User: A proline in a loop marks this binding site on nucleoside-triphosphatase DSO09_01270, from Candidatus Verstraetearchaeota. How does my minibinder sit there?

Target: MKNMKKAFITGRPGIGKSTVLKEVVNVLKNKGWKIGGIICPEIRRNGIRIGFNIIDILSNTSGILASIDSYNGPRIGRYYVNINNIEKIAIPAIKKSLEEAHLTVIDEIGPMELLSEKFYNLIKEILSIDKPILCVIHKSLVKEFSLKFPNIPIFEVTEGNRSFISNKILDYLLR

Starting binder: NRELVESYIEYFEYIFKRFGGNPEAYEEFMKKAEEAFEDSDLDEDELEDLFDELFEEFMSIIFQ

Modelled complex:
């Protein structure tokens, strides 16, 4: 595997960024790629979003990223964020993926994860190394990330490209 | 919505305390943010949109 490319995926909340990511990842897995890193799926109770998990893709180890029920740690909106789990689960998952996997995935880099300075410093470091990485980034980070990492393309998911943008990302990654 | 605004303001304070940056720019930003939140009758979704706009500006201050 000689893919050293990096890419950002972004878009409005609810536009389907994680679905696009899953489509890309599934195709690469079917081609024999080992995929590591983290994903942060929603936690729902009776159809209502009450928080988010962090999942280490390689090990399936998981923990709470944020929850309305925690009442401990820093807040964003209604959510209390578990910085310890960011640093204990997400950071090691990313580091191990960089050593063992063909592609490291990070879904999502956003305001919650940035509450960990260690996580932010890791992101800056790994985006400058020669390893393949695919990150979903929160829309509010696009401006600063495009300035700081001008050579990493940003694929914005929109209603108009939803049906084909995963193919564009795959074409880029597989060149 | 008062608790949500307090939460968003506390977020900016938490990040600046850890990341640092220009204190004058930070103070000017916080005054702007507090006024923006106070001057509006925004619902929860609108407050989140306002936070996202302010967060984008805030990160340019921190990234310096």
């Amino acid at each position: 595997m000689k893919n050293m490319k990096k890419a950002f995926i972004t878009g409005r909340p609810g536009i389907g960024k994680s679905t696009v990511l899953k489509e890309v990842v599934n195709v690469l897995k079917n081609k024999g790629w080992k995929i590591g890193g983290i994903i942060c799926p929603e936690i729902r109770r009776n159809g209502i979003r009450i928080g988010f998990n962090i999942i280490d893709i390689l090990s399936n180890t998981s923990g709470i990223l944020a929850s309305i029920d925690s009442y401990n740690g820093p807040r964003i909106g209604r959510y209390y964020v578990n910085i310890n789990n960011i640093e204990k689960i997400a950071i090691p998952a990313i580091k191990k993926s960089l050593e063992e996997a063909h592609l490291t995935v990070i879904d999502e880099i956003g305001p919650m994860e940035l509450l960990s300075e260690k996580f932010y410093n890791l992101i800056k470091e790994i985006l400058s190394i020669d390893k393949p990485i695919l990150c979903v980034i929160h829309k509010s980070l696009v401006k600063e990330f495009s300035l700081k990492f001008p050579n990493i393309p940003i694929f914005e998911v929109t209603e108009g490209n939803r049906s084909f943008i995963s193919n564009k990302i795959l074409d880029y990654l597989l060149r | 919505n008062r608790e949500l605004v307090e939460s968003y303001i506390e977020y900016f304070e938490y990040i600046f305390k850890r990341f640092g940056g220009n204190p004058e720019a930070y103070e000017e930003f916080m005054k702007k943010a507090e006024e923006a939140f106070e001057d509006s009758d925004l619902d929860e979704d609108e407050l989140e949109d306002l936070f996202d706009e302010l967060f984008e500006e805030f990160m340019s201050i921190i990234f310096q």

Expert: All structures and binding changes here are computed predictions, not laboratory measurements. Residues numbered above 64 are the target's; the rest are the binder's unless stated.

On helix 1, Tyr11 hydrogen-bonds to the backbone of that proline, Pro111, and lies against Ile76 and Leu115. Helix 3 contributes Phe51 and Phe55. This design is our template, the running best on which each variant is built.

User: What do Y8F, R18Y and E44R do?

Expert: The variant underperforms badly in silico. Without its hydroxyl, residue 8 keeps Ile76 but loses Gly77. Arg44 puts positive charge near the target's Arg78, a plausible repulsion, while residue 18 still only grazes Glu117.

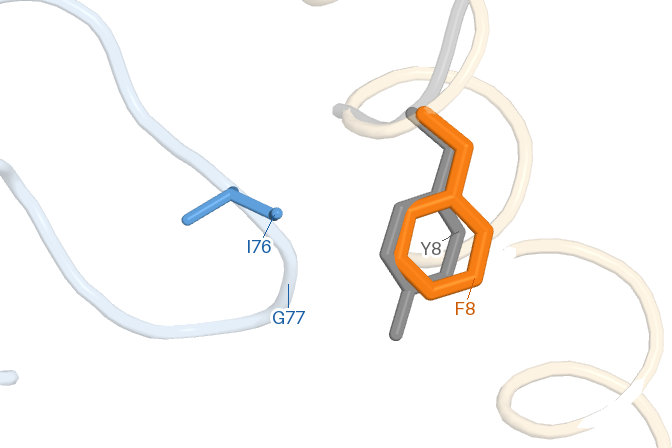
Y8F near Ile76 and Gly77, with the old side chain gray, the new one orange and target residues blue. The close-ups each come from a single predicted structure, whose polar contacts are dashed; the text follows the consensus of the predictions, so the two can differ.

User: And Y11S, I15V and E56Q?

Expert: They underperform by a wide margin in silico. Ser11 hydrogen-bonds to the Arg75 and Gly77 backbones but gives up Pro111 and Leu115. Val15 hardly reaches Leu115, and Gln56 loses Lys143. The smaller side chains probably leave hydrophobic surface uncovered.

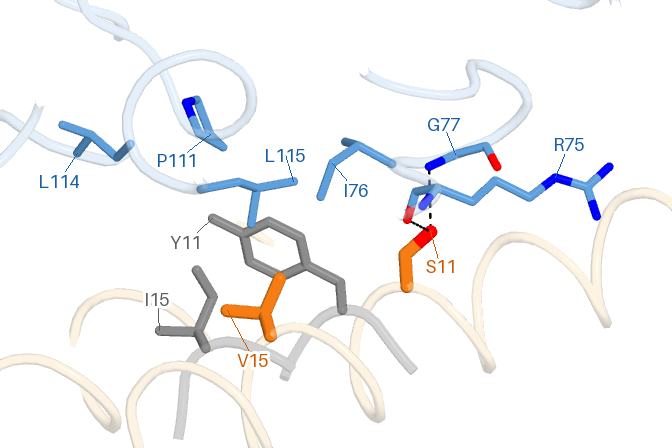
Y11S and I15V near target Ile76, Pro111 and Leu115.

User: What about E10D, Y14K and F63Y?

Expert: The variant ties in silico, so the template stays. The shorter Asp10 loses the Arg75 salt bridge, Lys14 retains only Pro74, and Tyr63 leaves the Tyr120 patch. A new hydrogen bond from Arg18 to Leu115's backbone may compensate.

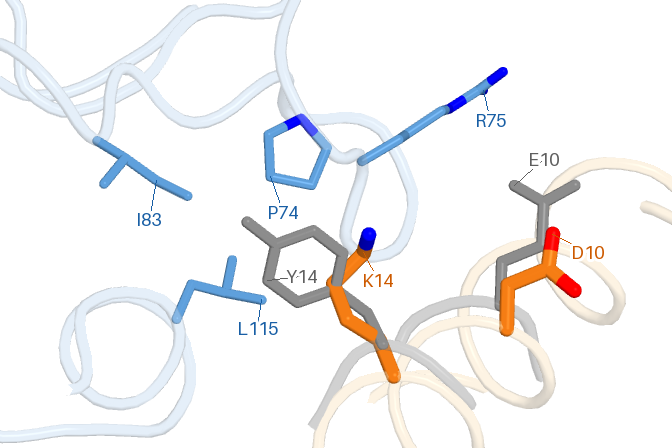
Y14K and E10D near target Pro74 and Arg75.

User: How about S7Y, E56W and M59N?

Expert: This set greatly underperforms in silico, and the binder cannot be placed reliably. Ser7 normally hydrogen-bonds to Gly77's backbone, where tyrosine may be too bulky, but any of these mutations could be responsible.

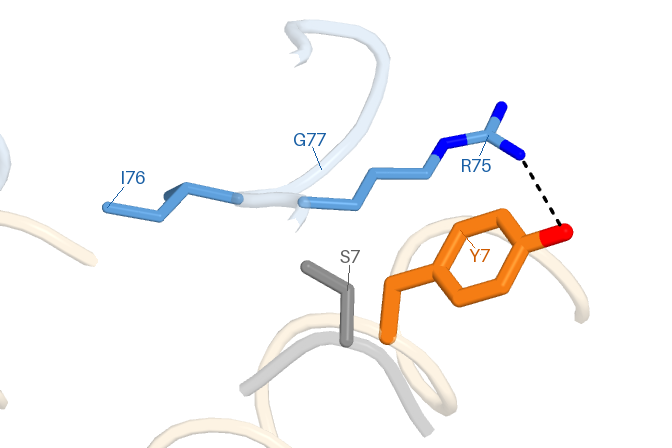
S7Y near target Arg75, Ile76 and Gly77.

User: Y14P, E44I and D52G?

Expert: In silico, they underperform heavily. Pro14 abandons Pro74, Ile83 and Leu115, Gly52 loses His138 and Lys139, and residue 44 remains marginal. Proline and glycine may also destabilize their helices.

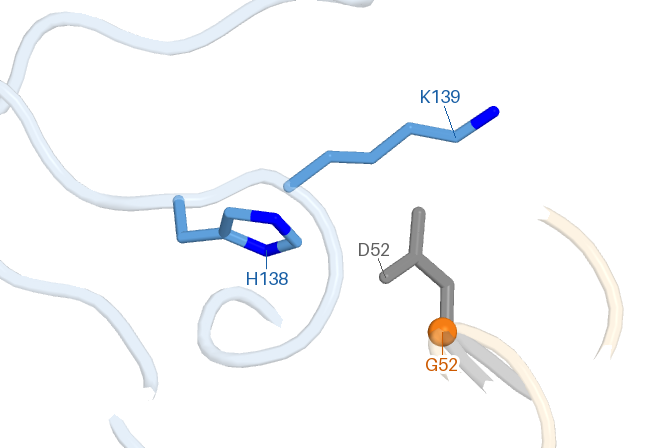
D52G near target His138 and Lys139.

User: What happens with F19L, D52E and F55L?

Expert: They match the template in silico and are not kept. Leu19 preserves the Glu117 and Tyr120 contacts. Glu52 gains a hydrogen bond to His138, perhaps offsetting Leu55's loss of Leu141.

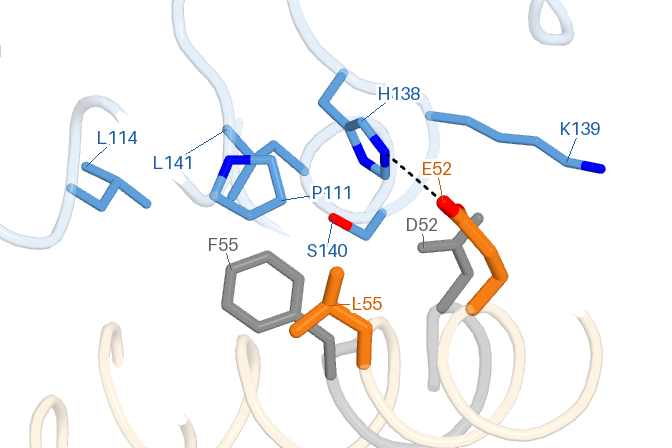
F55L and D52E near target Pro111, His138 and Leu141.

User: And E3D, Y14W and F55Y?

Expert: The combination sharply underperforms in silico. Asp3 gains a salt bridge to Arg75, but Trp14 loses Pro74 and Met59 loses Leu114. Tyr55 keeps phenylalanine's partners, though its hydroxyl may suit that largely nonpolar spot poorly.

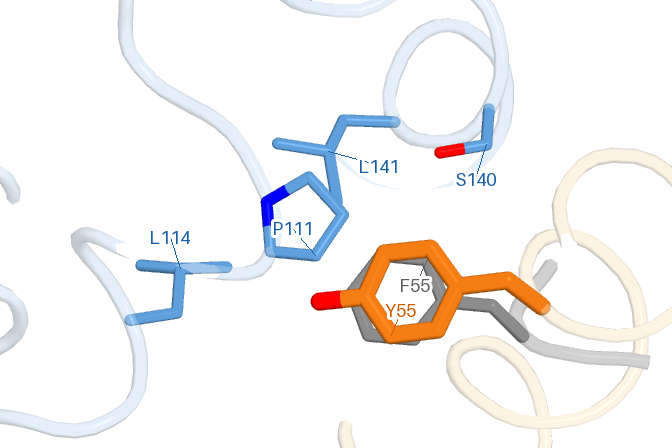
F55Y near target Pro111, Ser140 and Leu141.

User: What of F19M, E56V and S60V?

Expert: They underperform severely in silico. Met19 holds Tyr120 but not Glu117, Val56 drops Lys143, and Val60 makes no lasting contact. Valine's low helix propensity could add to the cost.

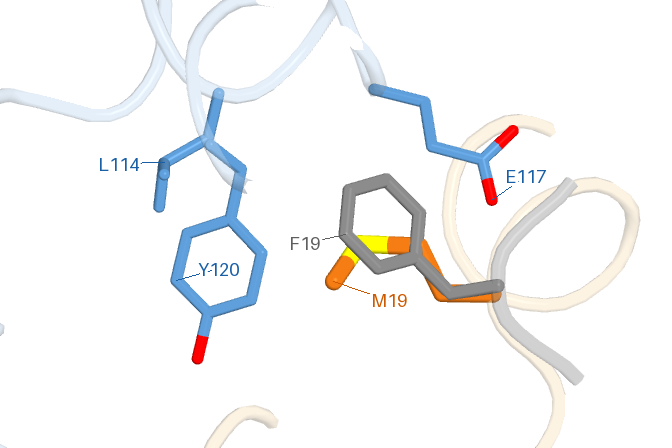
F19M near target Glu117 and Tyr120.

User: Y11H, I15K and F55V?

Expert: This variant underperforms drastically in silico, with no dependable binding arrangement. The original residues cover Ile76, Pro111, Leu115 and Leu141, a hydrophobic surface that smaller or charged replacements presumably fit poorly.

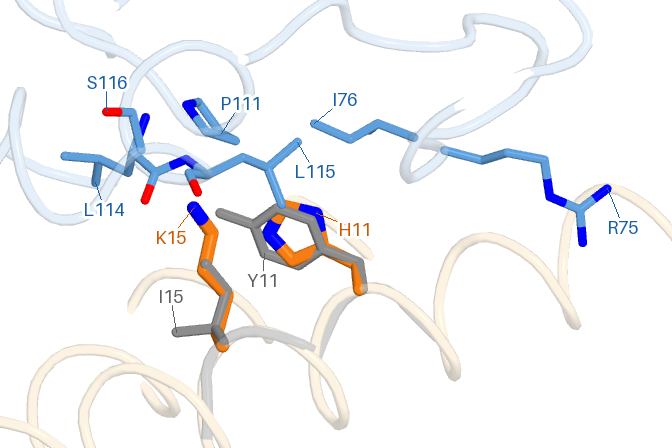
Y11H and I15K, laid onto the template's pose, near target Pro111 and Leu115.

User: How do E10Q, E44D and D52A fare?

Expert: They underperform in silico. Asp44 gains a salt bridge with Arg78, apparently too little to offset neutral Gln10 losing Arg75 and Ala52 retreating from His138 and Lys139.

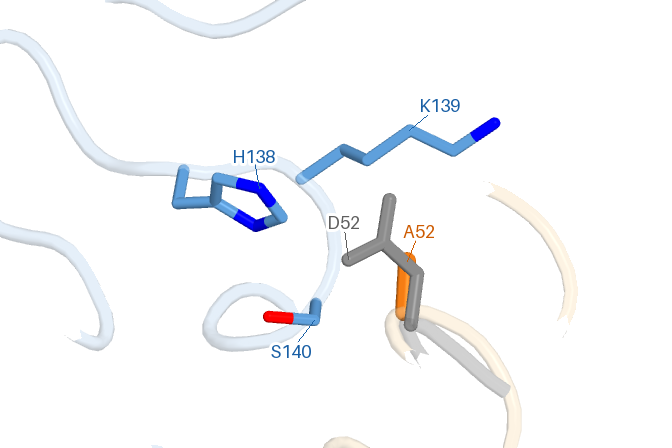
D52A near target His138 and Lys139.

User: What about R18I, F19Y and F63L?

Expert: The variant outperforms in silico and becomes the template. Ile18 rests against Leu115 and Glu117, where arginine only brushed Glu117. Tyr19 keeps the ring's contacts and adds a hydrogen bond to the backbone of Leu114, a residue Ile15 and Phe55 now also reach. These gains seem to outweigh Leu63 letting go of the Tyr120 patch.

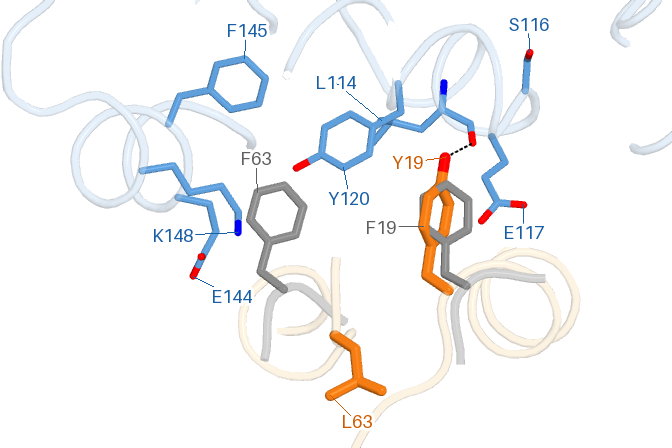
F19Y and F63L near target Leu114, Tyr120 and Glu144.

User: And Y14I, M59A and S60K?

Expert: In silico this outperforms the template, and all three mutations carry forward. The contacts don't readily explain why: Ile14 and Ala59 touch the target less than their predecessors, and Lys60 reaches the oppositely charged Glu144 but also nears Lys143. In this new template, Leu63 meets Tyr120 and Glu144.

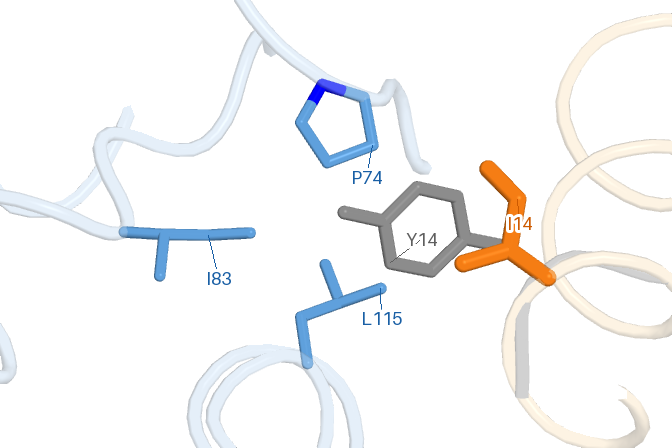
Y14I near target Pro74, Ile83 and Leu115.

User: I18K, A59E and L63Y?

Expert: Together they underperform badly in silico. Lys18 loses Glu117, Tyr63 disengages, and Lys60 loses Glu144. Glu59 brings negative charge close to that same target glutamate, which probably repels it.

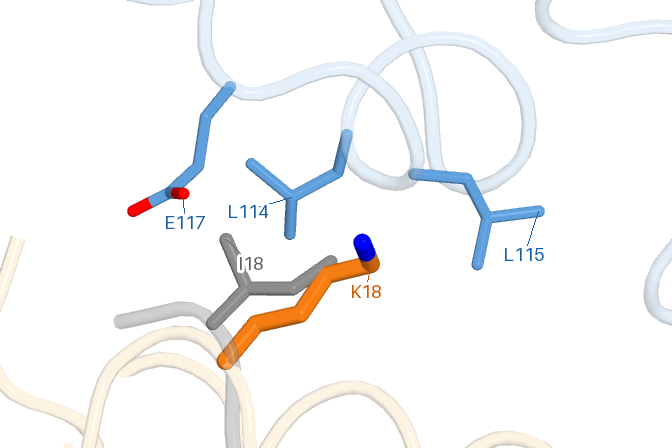
I18K near target Leu115 and Glu117.

User: What do S7E, I15L and I18L do?

Expert: They underperform in silico. Glu7 trades the Gly77 hydrogen bond for a salt bridge to Arg75, while Glu10 loses its own, suggesting competition. Leu15 keeps isoleucine's partners, but Leu18 loses Glu117.

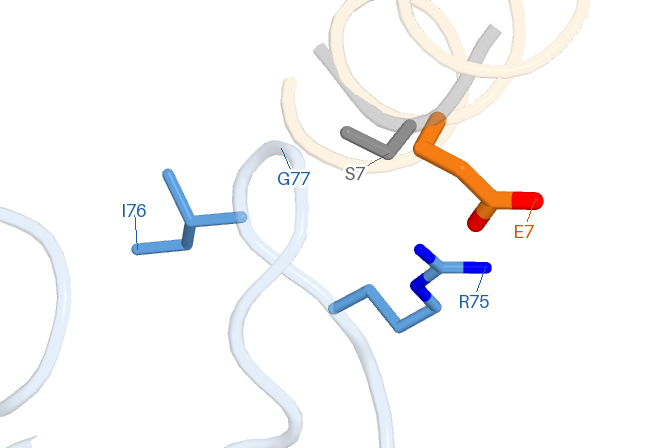
S7E near target Arg75 and Gly77.

User: How about L4I, E34R and E38A?

Expert: The result is level in silico, and the template stands. Ile4 meets Gly77 and Arg78 as leucine does, and positions 34 and 38, on helix 2, stay outside the interface.

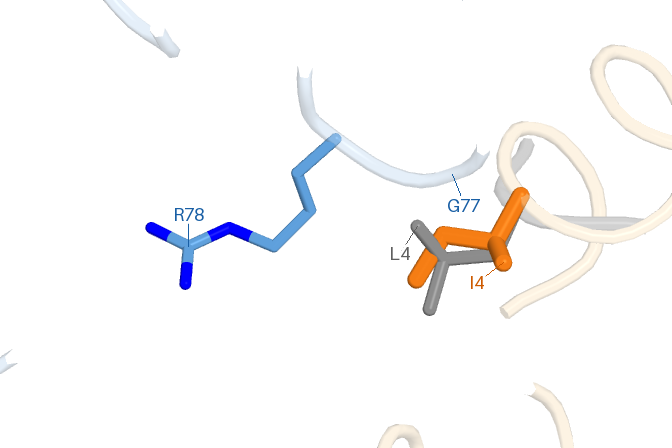
L4I near target Gly77 and Arg78.

User: And Y19M, K60Q and L63R?

Expert: The variant greatly underperforms in silico. Met19 has no hydroxyl for Leu114's backbone, Gln60 shifts from Glu144 to Lys143, and Arg63 approaches the like-charged Lys124. Each could contribute.

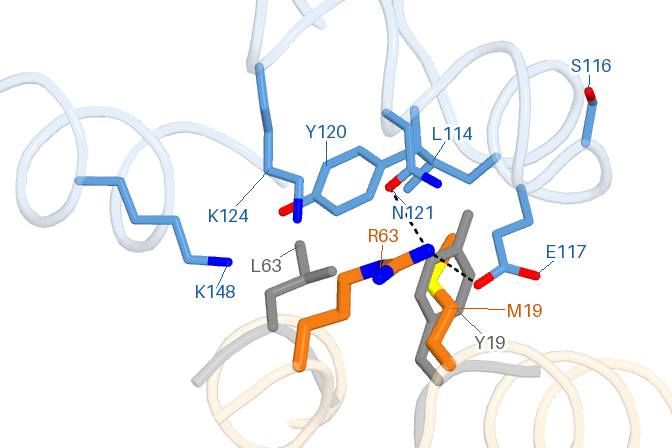
L63R and Y19M near target Leu114, Tyr120 and Lys124.

User: E13D, A59M and L63F?

Expert: These underperform in silico, although Met59 regains Leu114 and Phe63 covers Tyr120, Glu144 and Lys148. Position 13 stays clear of the target. The cost may lie in losing residue 63's backbone hydrogen bond to Lys148, plus the Glu44–Arg78 and Asp52–His138 contacts.

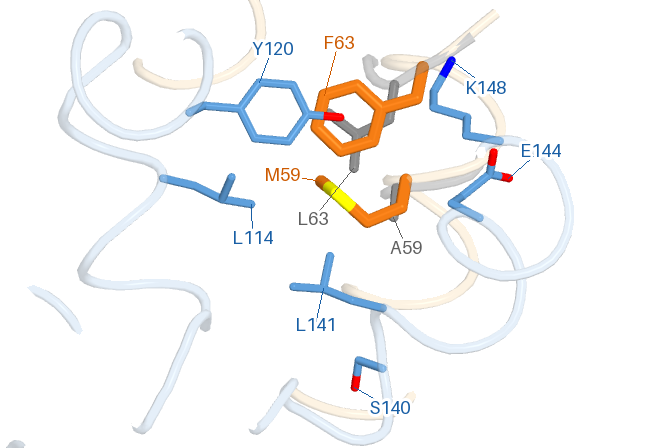
L63F and A59M near target Tyr120, Leu141 and Lys148.

User: What happens with I14E, I15L and D52E?

Expert: They draw even in silico and are not adopted. Glu14 settles against Leu115, Leu15 preserves the Leu114 and Leu115 contacts, and the longer Glu52 hydrogen-bonds to His138, with no net benefit.

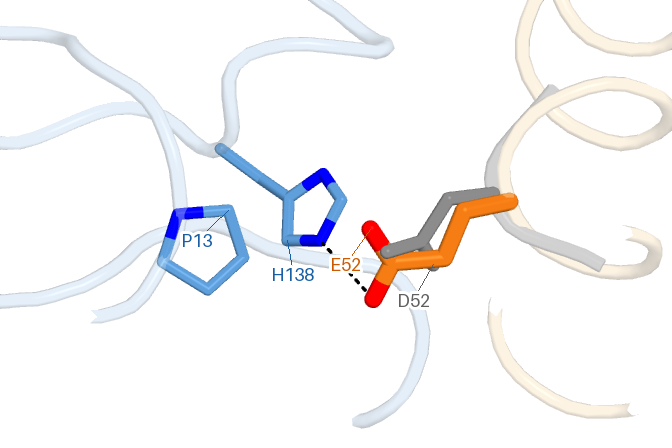
D52E near target Pro13 and His138.

User: And I18K, F55D and L63N?

Expert: The variant underperforms steeply in silico, and its placement is uncertain. Each mutation makes a hydrophobic contact residue polar; aspartate facing Pro111, Leu114 and Leu141 is plausibly costly, though its effect is not isolated.

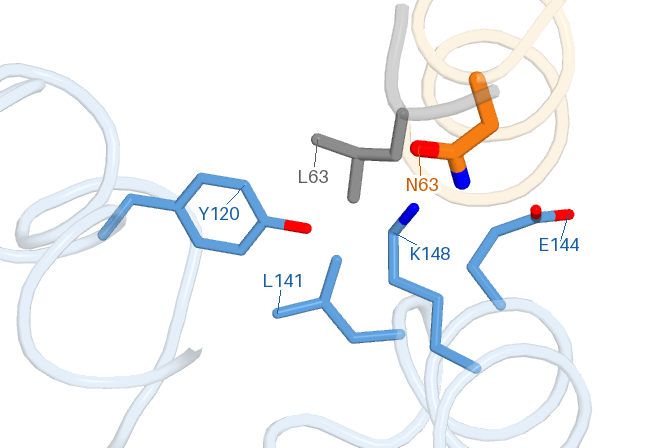
L63N, laid onto the template's pose, near target Tyr120 and Glu144.

User: Which design is best overall?

Expert: The one carrying Y14I, R18I, F19Y, M59A, S60K and F63L. It far outperforms the start in silico, with a confidently predicted interface.

Final binder: NRELVESYIEYFEIIFKIYGGNPEAYEEFMKKAEEAFEDSDLDEDELEDLFDELFEEFAKIILQ

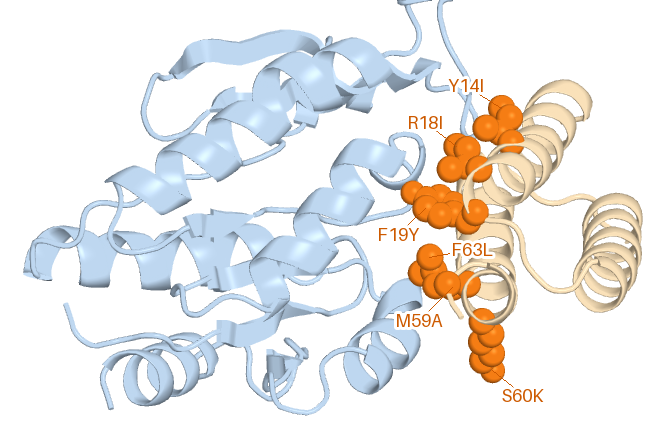
The final complex, target pale blue and binder pale orange, with side chains that differ from the start as orange spheres.

User: What does this target want from a binder?

Expert: Because the mutations come in groups, individual preferences are inferences. The predictions favor hydrophobic cover for the target's Ile76, Pro111, Leu114, Leu115 and Leu141, supplied by the rings of Tyr8, Tyr11, Phe51 and Phe55 and the aliphatic Ile15 and Ile18. They also favor hydroxyl-bearing residues that can hydrogen-bond to target backbone: Ser7 to Gly77, Tyr11 to Pro111 and Tyr19 to Leu114.

Around that core, the best model pairs binder acids with target arginines: Glu3 and Glu10 with Arg75, Glu44 with Arg78, and Glu48 with the target's Arg49. Either acid seems to suit position 52 beside His138. Ala59 and Leu63 belong to the favored combination, so extra bulk there need not help.

The predictions disfavor variants that put charged or much smaller side chains in the core, introduce proline or glycine into the contacting helices, or set like charges beside the target's Arg78, Lys124 or Glu144.